The target is a SnoaL-like domain-containing protein from Nocardioides.

Target sequence: MAETVQLLTTYAESIATRDWTRLRAVLADTTVVTLLHTGEQYDADGFVAFNRDYDGGWVFTADEVVDGGERGVLRAHVELEGETFHVATFASLDATSDRLTDLVEVWTEAVSPHPARG

Starting nanobody binder, numbered sequentially along the chain: DVQLVESGGGLVQPGGSLRLSCAASGRTSSSYAMGWFRQAPGKEREFVVAIAGNGFIYDAVSLEGRFTISRDNAKNTVYLQINSLRPEDTAVYYCASRRWPFGSFTDPNSRSHYWGQGTLVTVSS

Structure prediction before any mutation:
Amino acid sequence: MAETVQLLTTYAESIATRDWTRLRAVLADTTVVTLLHTGEQYDADGFVAFNRDYDGGWVFTADEVVDGGERGVLRAHVELEGETFHVATFASLDATSDRLTDLVEVWTEAVSPHPARG
Amino acid sequence: DVQLVESGGGLVQPGGSLRLSCAASGRTSSSYAMGWFRQAPGKEREFVVAIAGNGFIYDAVSLEGRFTISRDNAKNTVYLQINSLRPEDTAVYYCASRRWPFGSFTDPNSRSHYWGQGTLVTVSS
Repeated sequence: MAETVQLLTTYAESIATRDWTRLRAVLADTTVVTLLHTGEQYDADGFVAFNRDYDGGWVFTADEVVDGGERGVLRAHVELEGETFHVATFASLDATSDRLTDLVEVWTEAVSPHPARG
Repeated sequence: DVQLVESGGGLVQPGGSLRLSCAASGRTSSSYAMGWFRQAPGKEREFVVAIAGNGFIYDAVSLEGRFTISRDNAKNTVYLQINSLRPEDTAVYYCASRRWPFGSFTDPNSRSHYWGQGTLVTVSS
């Protein structure tokens, strides 16, 4: 029986190595991925295509996987052309398929502290 | 790396329509969102509408759907169609671009936007 932490680890490795077949395999067919900060949604195939077709020599690094039982959180970052972007990806286990479902992601860019706050 | 040039601004009568263009150069691939802000005299720059790299469209609810964005990928150009123009639509309209989806496009104060020079739209009788 797969666990959410193991699936999120495979999810992160698949993105980091650009293994799109492996990424698709950990997503339930009924998966909806929501980018919370923009409201955009993808189905499983669309989310794989989004990652596969995203331009540039980006490098994805998993920082932490938090075990919440049937729901877990991956914290990761992306380096791209001198910029750093951070993500938290929440995902649940779909017990029917033993795959990830109900993904919610929040992305932000890494910036220097605002000058006014020193 | 992204350079944006707006065009199509001008003087129009209330109730009229106008189409603005924003030609992008440099890297404006599917990893970028593009869109429009405006700044009326004495006001802060405000979000109007954007199209994400994957085609998802964001619009400001307060503009009642009168502003429509489209993209011509072959020309690296986005368009803003403004319908039913009102005097309060008088503003400098700015094209903007930023990497999507790593932050919200709609925040005019983000340091990650690339900006065009702006094009003036004046609505007067």

All structures and effects on binding were computed, and none was tested experimentally.

The first variant changed binder Ser31 to Val, Phe56 to Ile and Ser112 to Asn. Ser31 had rested against target Tyr54 and Phe56 against target Glu40, while Ser112 hydrogen-bonded to target Glu109. Predicted engagement waned sharply relative to the starting design. No reliable pose emerged, and no single mutation could be blamed.

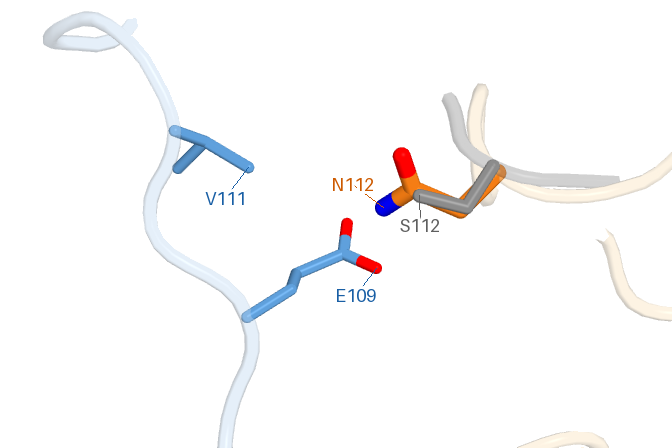
Ser112 to Asn overlaid on the earlier pose near target Glu109 and Val111, with the old side chain gray, the new one orange and target residues blue. The close-ups each come from a single predicted structure, whose polar contacts are dashed; a bond that most other predictions lack is treated as absent in the text.

Next, binder Ala52 was changed to His, Asn54 to Leu and Gly103 to Ser. Ala52 had grazed target Glu40, Asn54 had hydrogen-bonded to target Tyr42, and Gly103 had brushed target His37 and Thr38. With these introduced, predicted affinity fell steeply, and the pose became uncertain. Crowding or the loss of a polar partner were possible causes.

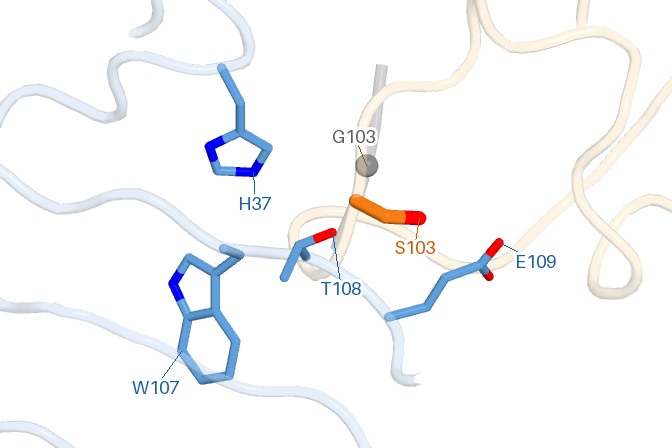
Gly103 to Ser, with target His37, Trp107, Thr108 and Glu109.

Binder Asn109, a CDR3 residue without a stable target contact, was changed to Arg. Affinity was expected to stay about the same. Arginine found no lasting partner either, and binder Phe102 lost its backbone hydrogen bond to target Glu109 at little apparent cost. The starting design was retained.

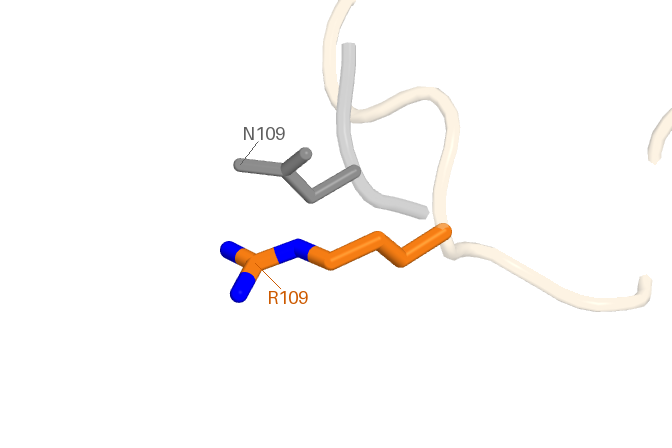
Asn109 to Arg, with no target residue close enough to draw.

A CDR2 variant combined binder Asn54 to Pro, Phe56 to Tyr and Tyr58 to Ile. Asn54 had bonded to target Tyr42, Phe56 had lain against target Glu40, and Tyr58 had touched target Thr38 and hydrogen-bonded to Glu40. The modeled effect was reduced engagement, with no dependable pose. Removing the hydrogen-bonding side chains at 54 and 58 may have contributed.

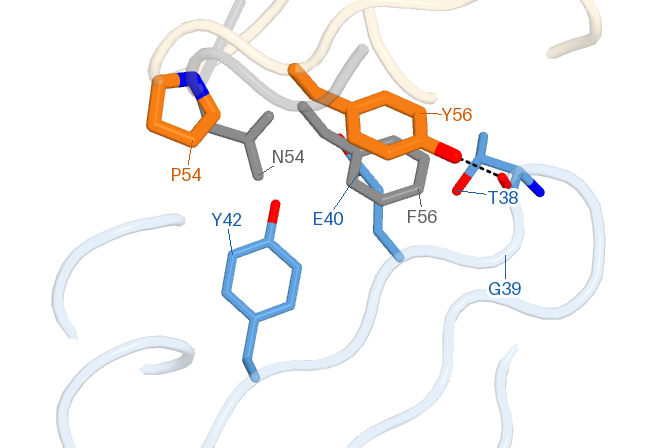
Phe56 to Tyr and Asn54 to Pro, with target Thr38, Gly39, Glu40 and Tyr42.

Binder Arg98, which formed a salt bridge from CDR3 to target Glu109, was changed to Leu. Predicted engagement weakened greatly, and the binder could not be placed with confidence. Leucine cannot pair with a carboxylate, so the positive charge probably helped anchor the loop.

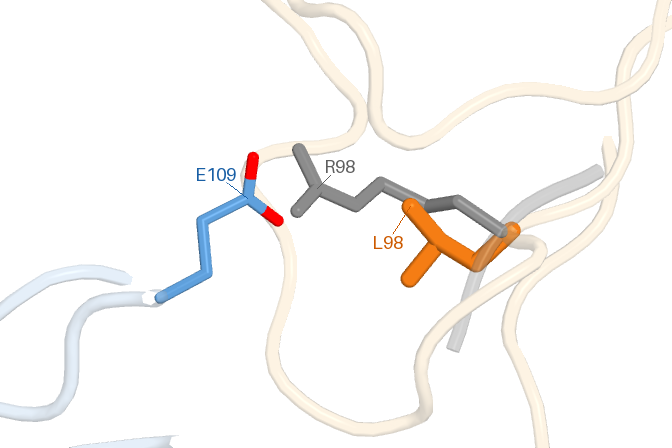
Arg98 to Leu overlaid on the earlier pose, with target Glu109.

Binder Ser104 in CDR3, which only skimmed target His37, was changed to Leu. With leucine introduced, predicted affinity rose, making this the best design so far. The larger, nonpolar side chain settled against His37, probably covering surface that serine had left open. Binder Arg99 gained a hydrogen bond to the backbone of target Asp55, and binder Phe102 reached target Val78 while losing its backbone bond to Glu109.

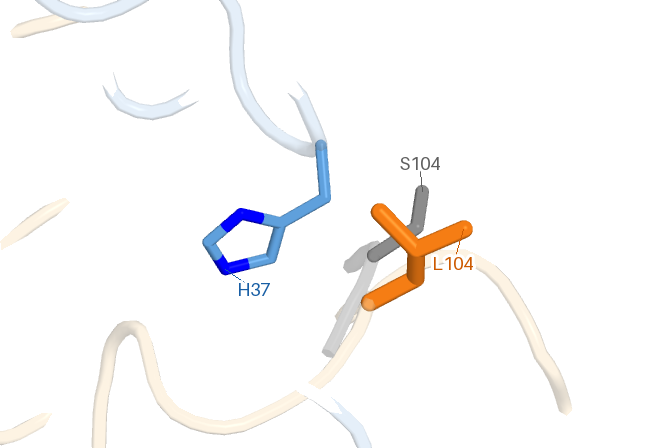
Ser104 to Leu, with target His37.

On the Leu104 design, binder Phe102 was changed to Pro. Its ring had nestled among target Tyr54, Val78, Leu80, Phe85 and Trp107, and its backbone had bonded to that of target Thr108. Affinity was expected to decrease greatly, and no credible pose was found. Proline was probably too small for this hydrophobic pocket, and it also restricts the backbone.

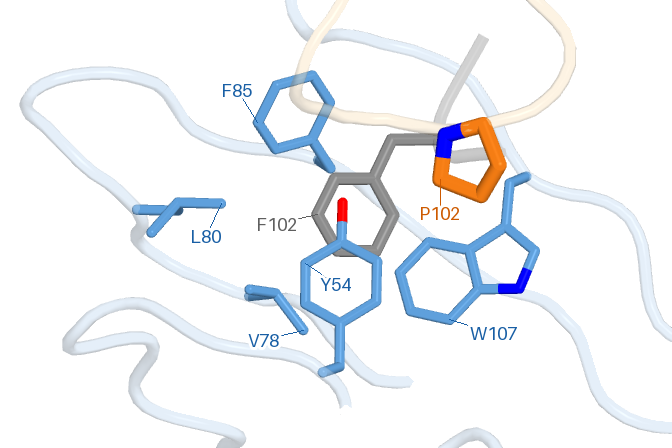
Phe102 to Pro overlaid on the earlier pose, with target Tyr54, Val78, Leu80, Phe85 and Trp107.

Another variant changed binder Ser31 to Phe, Pro101 to Ile and Phe102 to Leu. Ser31 had contacted target Tyr54 and Asp55, and Phe102 had filled the pocket. Pro101 had sat against target Leu35 and Phe50, with a backbone hydrogen bond to His37. Modeled engagement was far below the best design so far, and the pose was unresolved. Both CDR3 replacements were hydrophobic, hinting that shape also mattered, although the mutation at 31 confounded that reading.

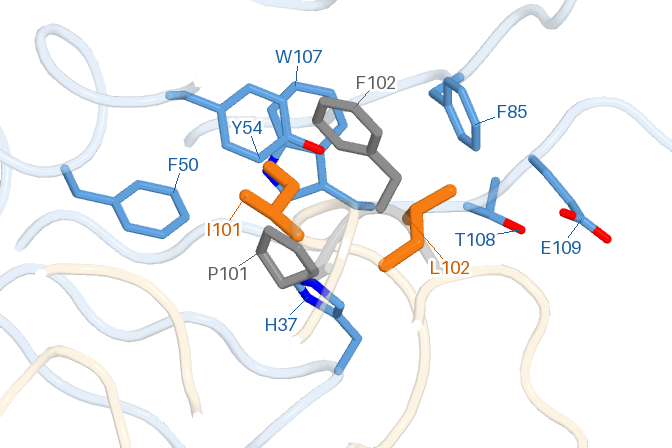
Phe102 to Leu and Pro101 to Ile, with target His37, Phe50, Tyr54, Phe85 and Trp107.

Binder Pro101, lying against target Leu35 and Phe50, was then changed to Tyr alone. Predicted engagement waned. Tyrosine kept proline's contacts, reached target Tyr54 and Trp107 and hydrogen-bonded to target Glu105, but binder Phe102 lost its backbone bond to Thr108. Proline's hold on the loop's shape may have been worth more than the added contacts.

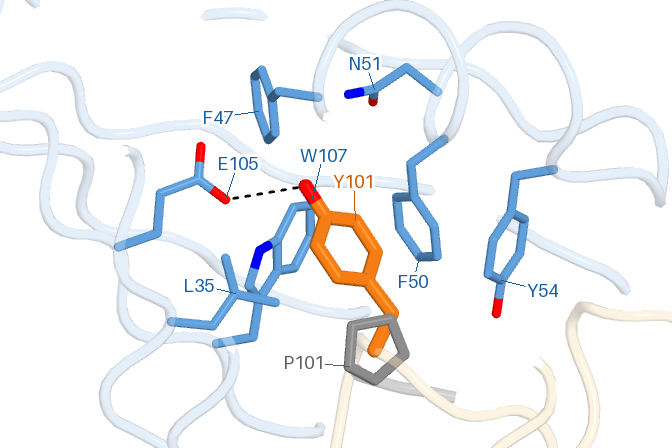
Pro101 to Tyr, with target Leu35, Phe50, Tyr54, Glu105 and Trp107.

At the same site, binder Pro101 was changed to Asp. With aspartate introduced, predicted affinity fell sharply, leaving no trustworthy pose. Besides giving up the rigid ring, this mutation probably forced a charge against nonpolar target Leu35 and Phe50.

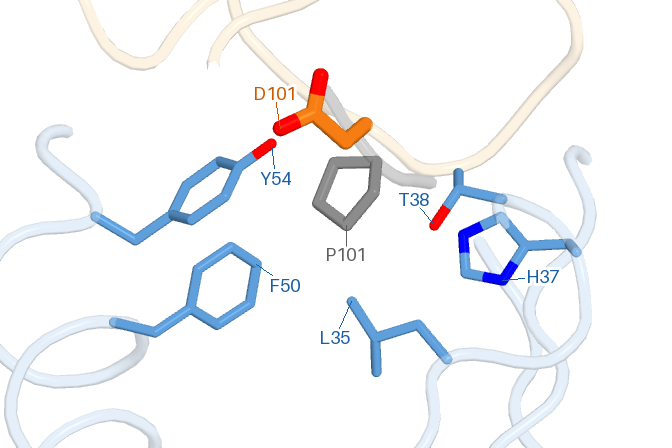
Pro101 to Asp, with target Leu35, His37, Thr38, Phe50 and Tyr54.

In CDR1, binder Ser29, hydrogen-bonded to target Asp55, was changed to Tyr. Affinity was expected to hold roughly steady. Tyrosine made no lasting contact, while binder Asn54 gained a hydrogen bond to target Glu40. The serine's bond thus seemed dispensable or readily offset, and the mutation was not kept.

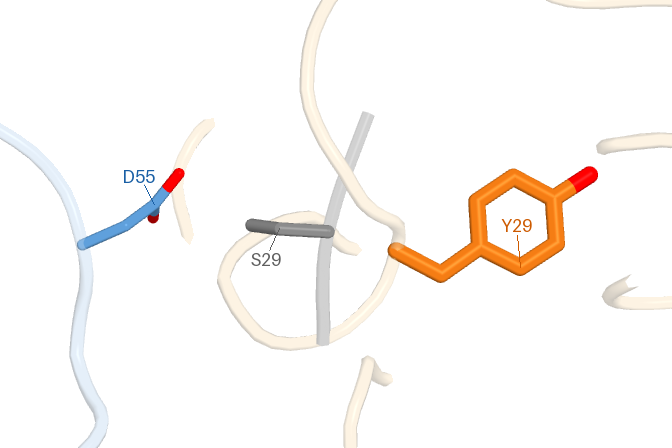
Ser29 to Tyr, with target Asp55.

Binder Phe102 to Pro was next paired with Ser110 to Ala. Phe102 had occupied the hydrophobic pocket, and Ser110 had hydrogen-bonded to target Glu109. The computed effect was a large loss of engagement, without a reliable pose. Pro102 alone had done the same, so this revealed little about Ala110.

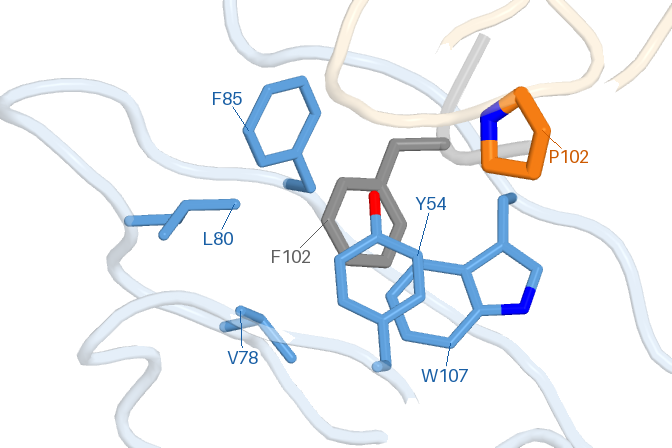
Phe102 to Pro overlaid on the earlier pose, with target Tyr54, Val78, Leu80, Phe85 and Trp107.

Binder Asn109 to Arg was combined with Ser112 to His. Asn109 had no stable partner, and Ser112 by now hydrogen-bonded to target Glu83. Predicted engagement intensified, and both mutations joined Leu104 in the best design so far. His112 lay against target Glu83, Phe85 and Glu109, while Arg109 still lacked a partner. Binder Arg99 lost its bond to the Asp55 backbone, and Phe102 its contacts with Val78 and Thr108. Histidine's broader surface was a plausible cause of the gain, though it was never tested alone.

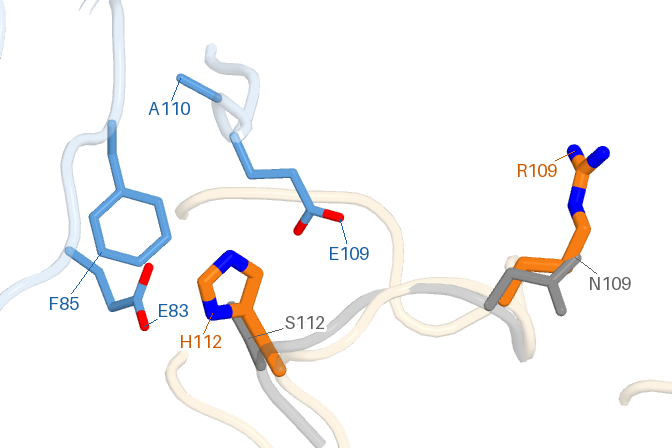
Ser112 to His and Asn109 to Arg, with target Glu83, Phe85, Glu109 and Ala110.

On that design, binder Tyr58 was changed to Leu, Ser110 to Ala and Arg111 to Lys. Tyr58 no longer had a stable contact, Ser110 bonded to target Glu109, and Arg111 formed a salt bridge with target Glu83 and a hydrogen bond to the target Ala110 backbone. With these introduced, predicted affinity rose, and all were carried forward.

Leu58 only grazed target Thr38, Ala110 brushed target Glu109 and Val111, and Lys111 held no partner, so their own contacts did not explain the gain. The loops may have settled better: binder Phe56 reached Thr38, and Leu104 moved from His37 to Thr108 and a backbone bond with Glu109. Binder Asn54 let go of target Tyr42, and His112 of Glu109.

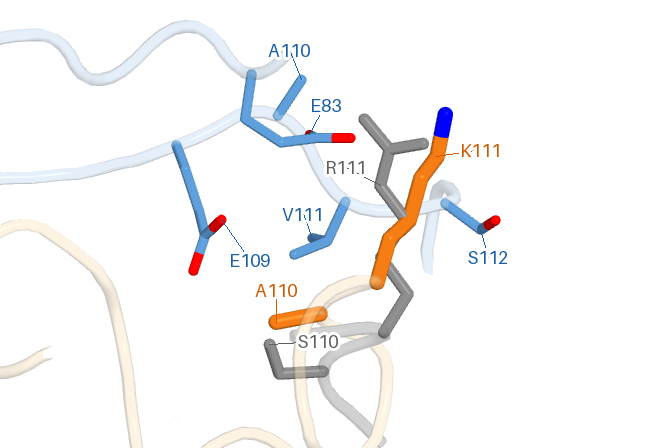
Arg111 to Lys and Ser110 to Ala, with target Glu83, Glu109, Ala110, Val111 and Ser112.

The next variant changed binder Phe56 to Leu, Phe102 to Pro and His112 to Ser. Phe56 had covered target Thr38 and Glu40, Phe102 had met target Phe50, Tyr54, Phe85 and Trp107, and His112 had leaned on target Glu83. Affinity was expected to drop steeply. Leu56 kept only Glu40, Pro102 lost Phe50, and Ser112 hydrogen-bonded to Glu83. Binder Leu104 also stopped packing against Thr108 and Glu109, suggesting a looser fit overall.

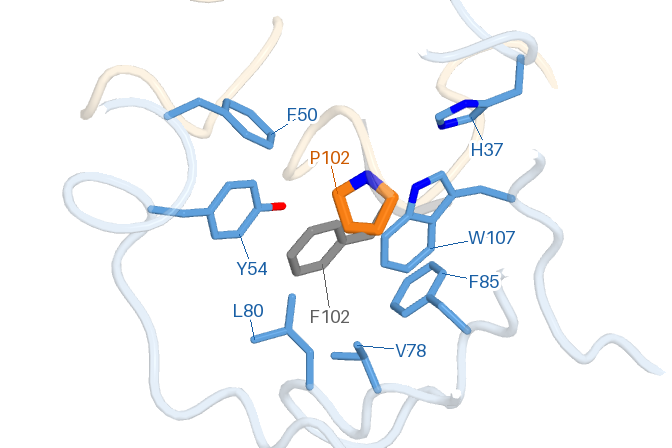
Phe102 to Pro, with target Phe50, Tyr54, Phe85, Trp107 and their neighbors.

Binder Arg109, which had come to rest against target Val111, was changed to Lys. Modeled engagement was lower than in the best design so far. Lysine made no stable contact, and binder Leu104 lost target Thr108. With the charge preserved, arginine's reach and flat tip probably mattered in this setting, although they had offered nothing in the starting design.

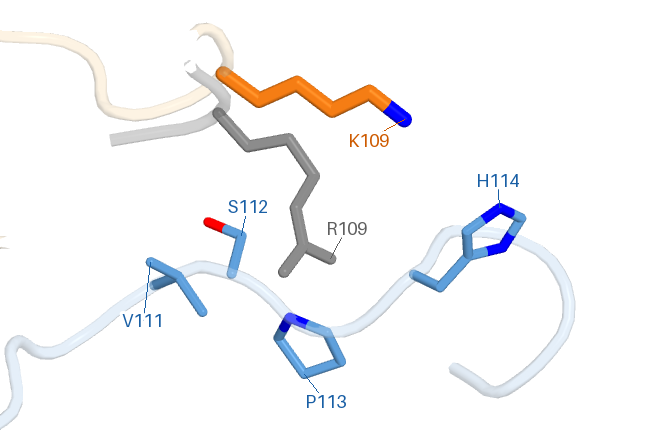
Arg109 to Lys, with target Val111, Ser112, Pro113 and His114.

Binder Tyr32 was changed to Leu, Leu58 to Met and Arg109 to Pro. Tyr32 and Leu58 had lightly touched target Glu81 and Thr38, respectively, and Arg109 had lain against target Val111. Predicted engagement waned greatly, with no convincing pose. Proline may have distorted CDR3, but its effect could not be separated from the others.

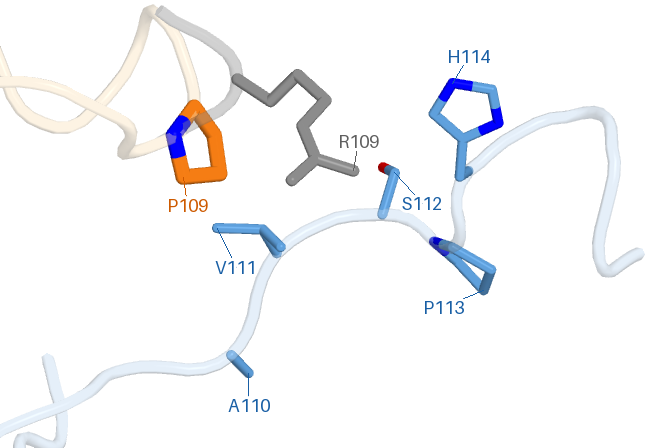
Arg109 to Pro overlaid on the earlier pose, with target Ala110 through His114.

Binder Phe102 to Pro and His112 to Ser were then tried with Phe56 intact, replacing the ring in the pocket and the ring against target Glu83. With both introduced, predicted affinity fell sharply. Pro102 again lost target Phe50, Ser112 bonded to Glu83, and binder Leu104 no longer packed against Thr108 and Glu109. The earlier decline therefore had not required Leu56, and an underfilled pocket was the likely common cause.

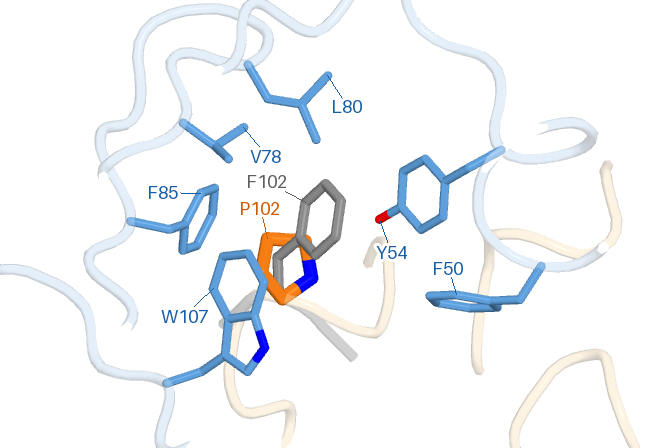
Phe102 to Pro, with target Phe50, Tyr54, Val78, Leu80, Phe85 and Trp107.

The best design overall carried Leu58, Leu104, Arg109, Ala110, Lys111 and His112. It was predicted to bind far better than the start, with moderate confidence in its interface.

Final binder sequence: DVQLVESGGGLVQPGGSLRLSCAASGRTSSSYAMGWFRQAPGKEREFVVAIAGNGFILDAVSLEGRFTISRDNAKNTVYLQINSLRPEDTAVYYCASRRWPFGLFTDPRAKHHYWGQGTLVTVSS

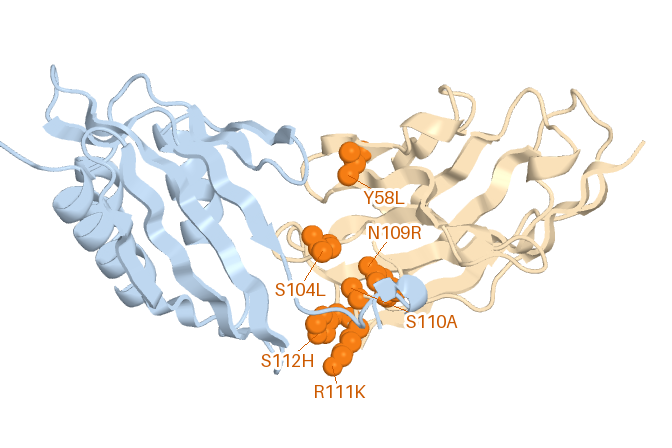
The final complex, with the target pale blue, the binder pale orange and side chains that differ from the start as orange spheres.

The predictions favored an interface carried by CDR3, with a hydrophobic center and positive charges around it. Binder position 102 suited an aromatic ring among target Phe50, Tyr54, Phe85 and Trp107, position 101 a proline against target Leu35 and Phe50, and position 98 an arginine paired with target Glu109. Binder Arg99, bridging to target Asp55 and Glu81, and Trp100, against target Thr38 and Glu40, were also central but never varied.

Around that core, the models preferred leucine to serine at binder position 104, arginine to lysine at 109 and, less certainly, histidine at 112. Binder Ser31 and Phe56 supplied supporting contacts, though neither was changed alone. The predictions argued against proline at 102, a bulky or acidic residue at 101 and loss of the charge at 98. Added contacts alone were a poor guide to predicted affinity.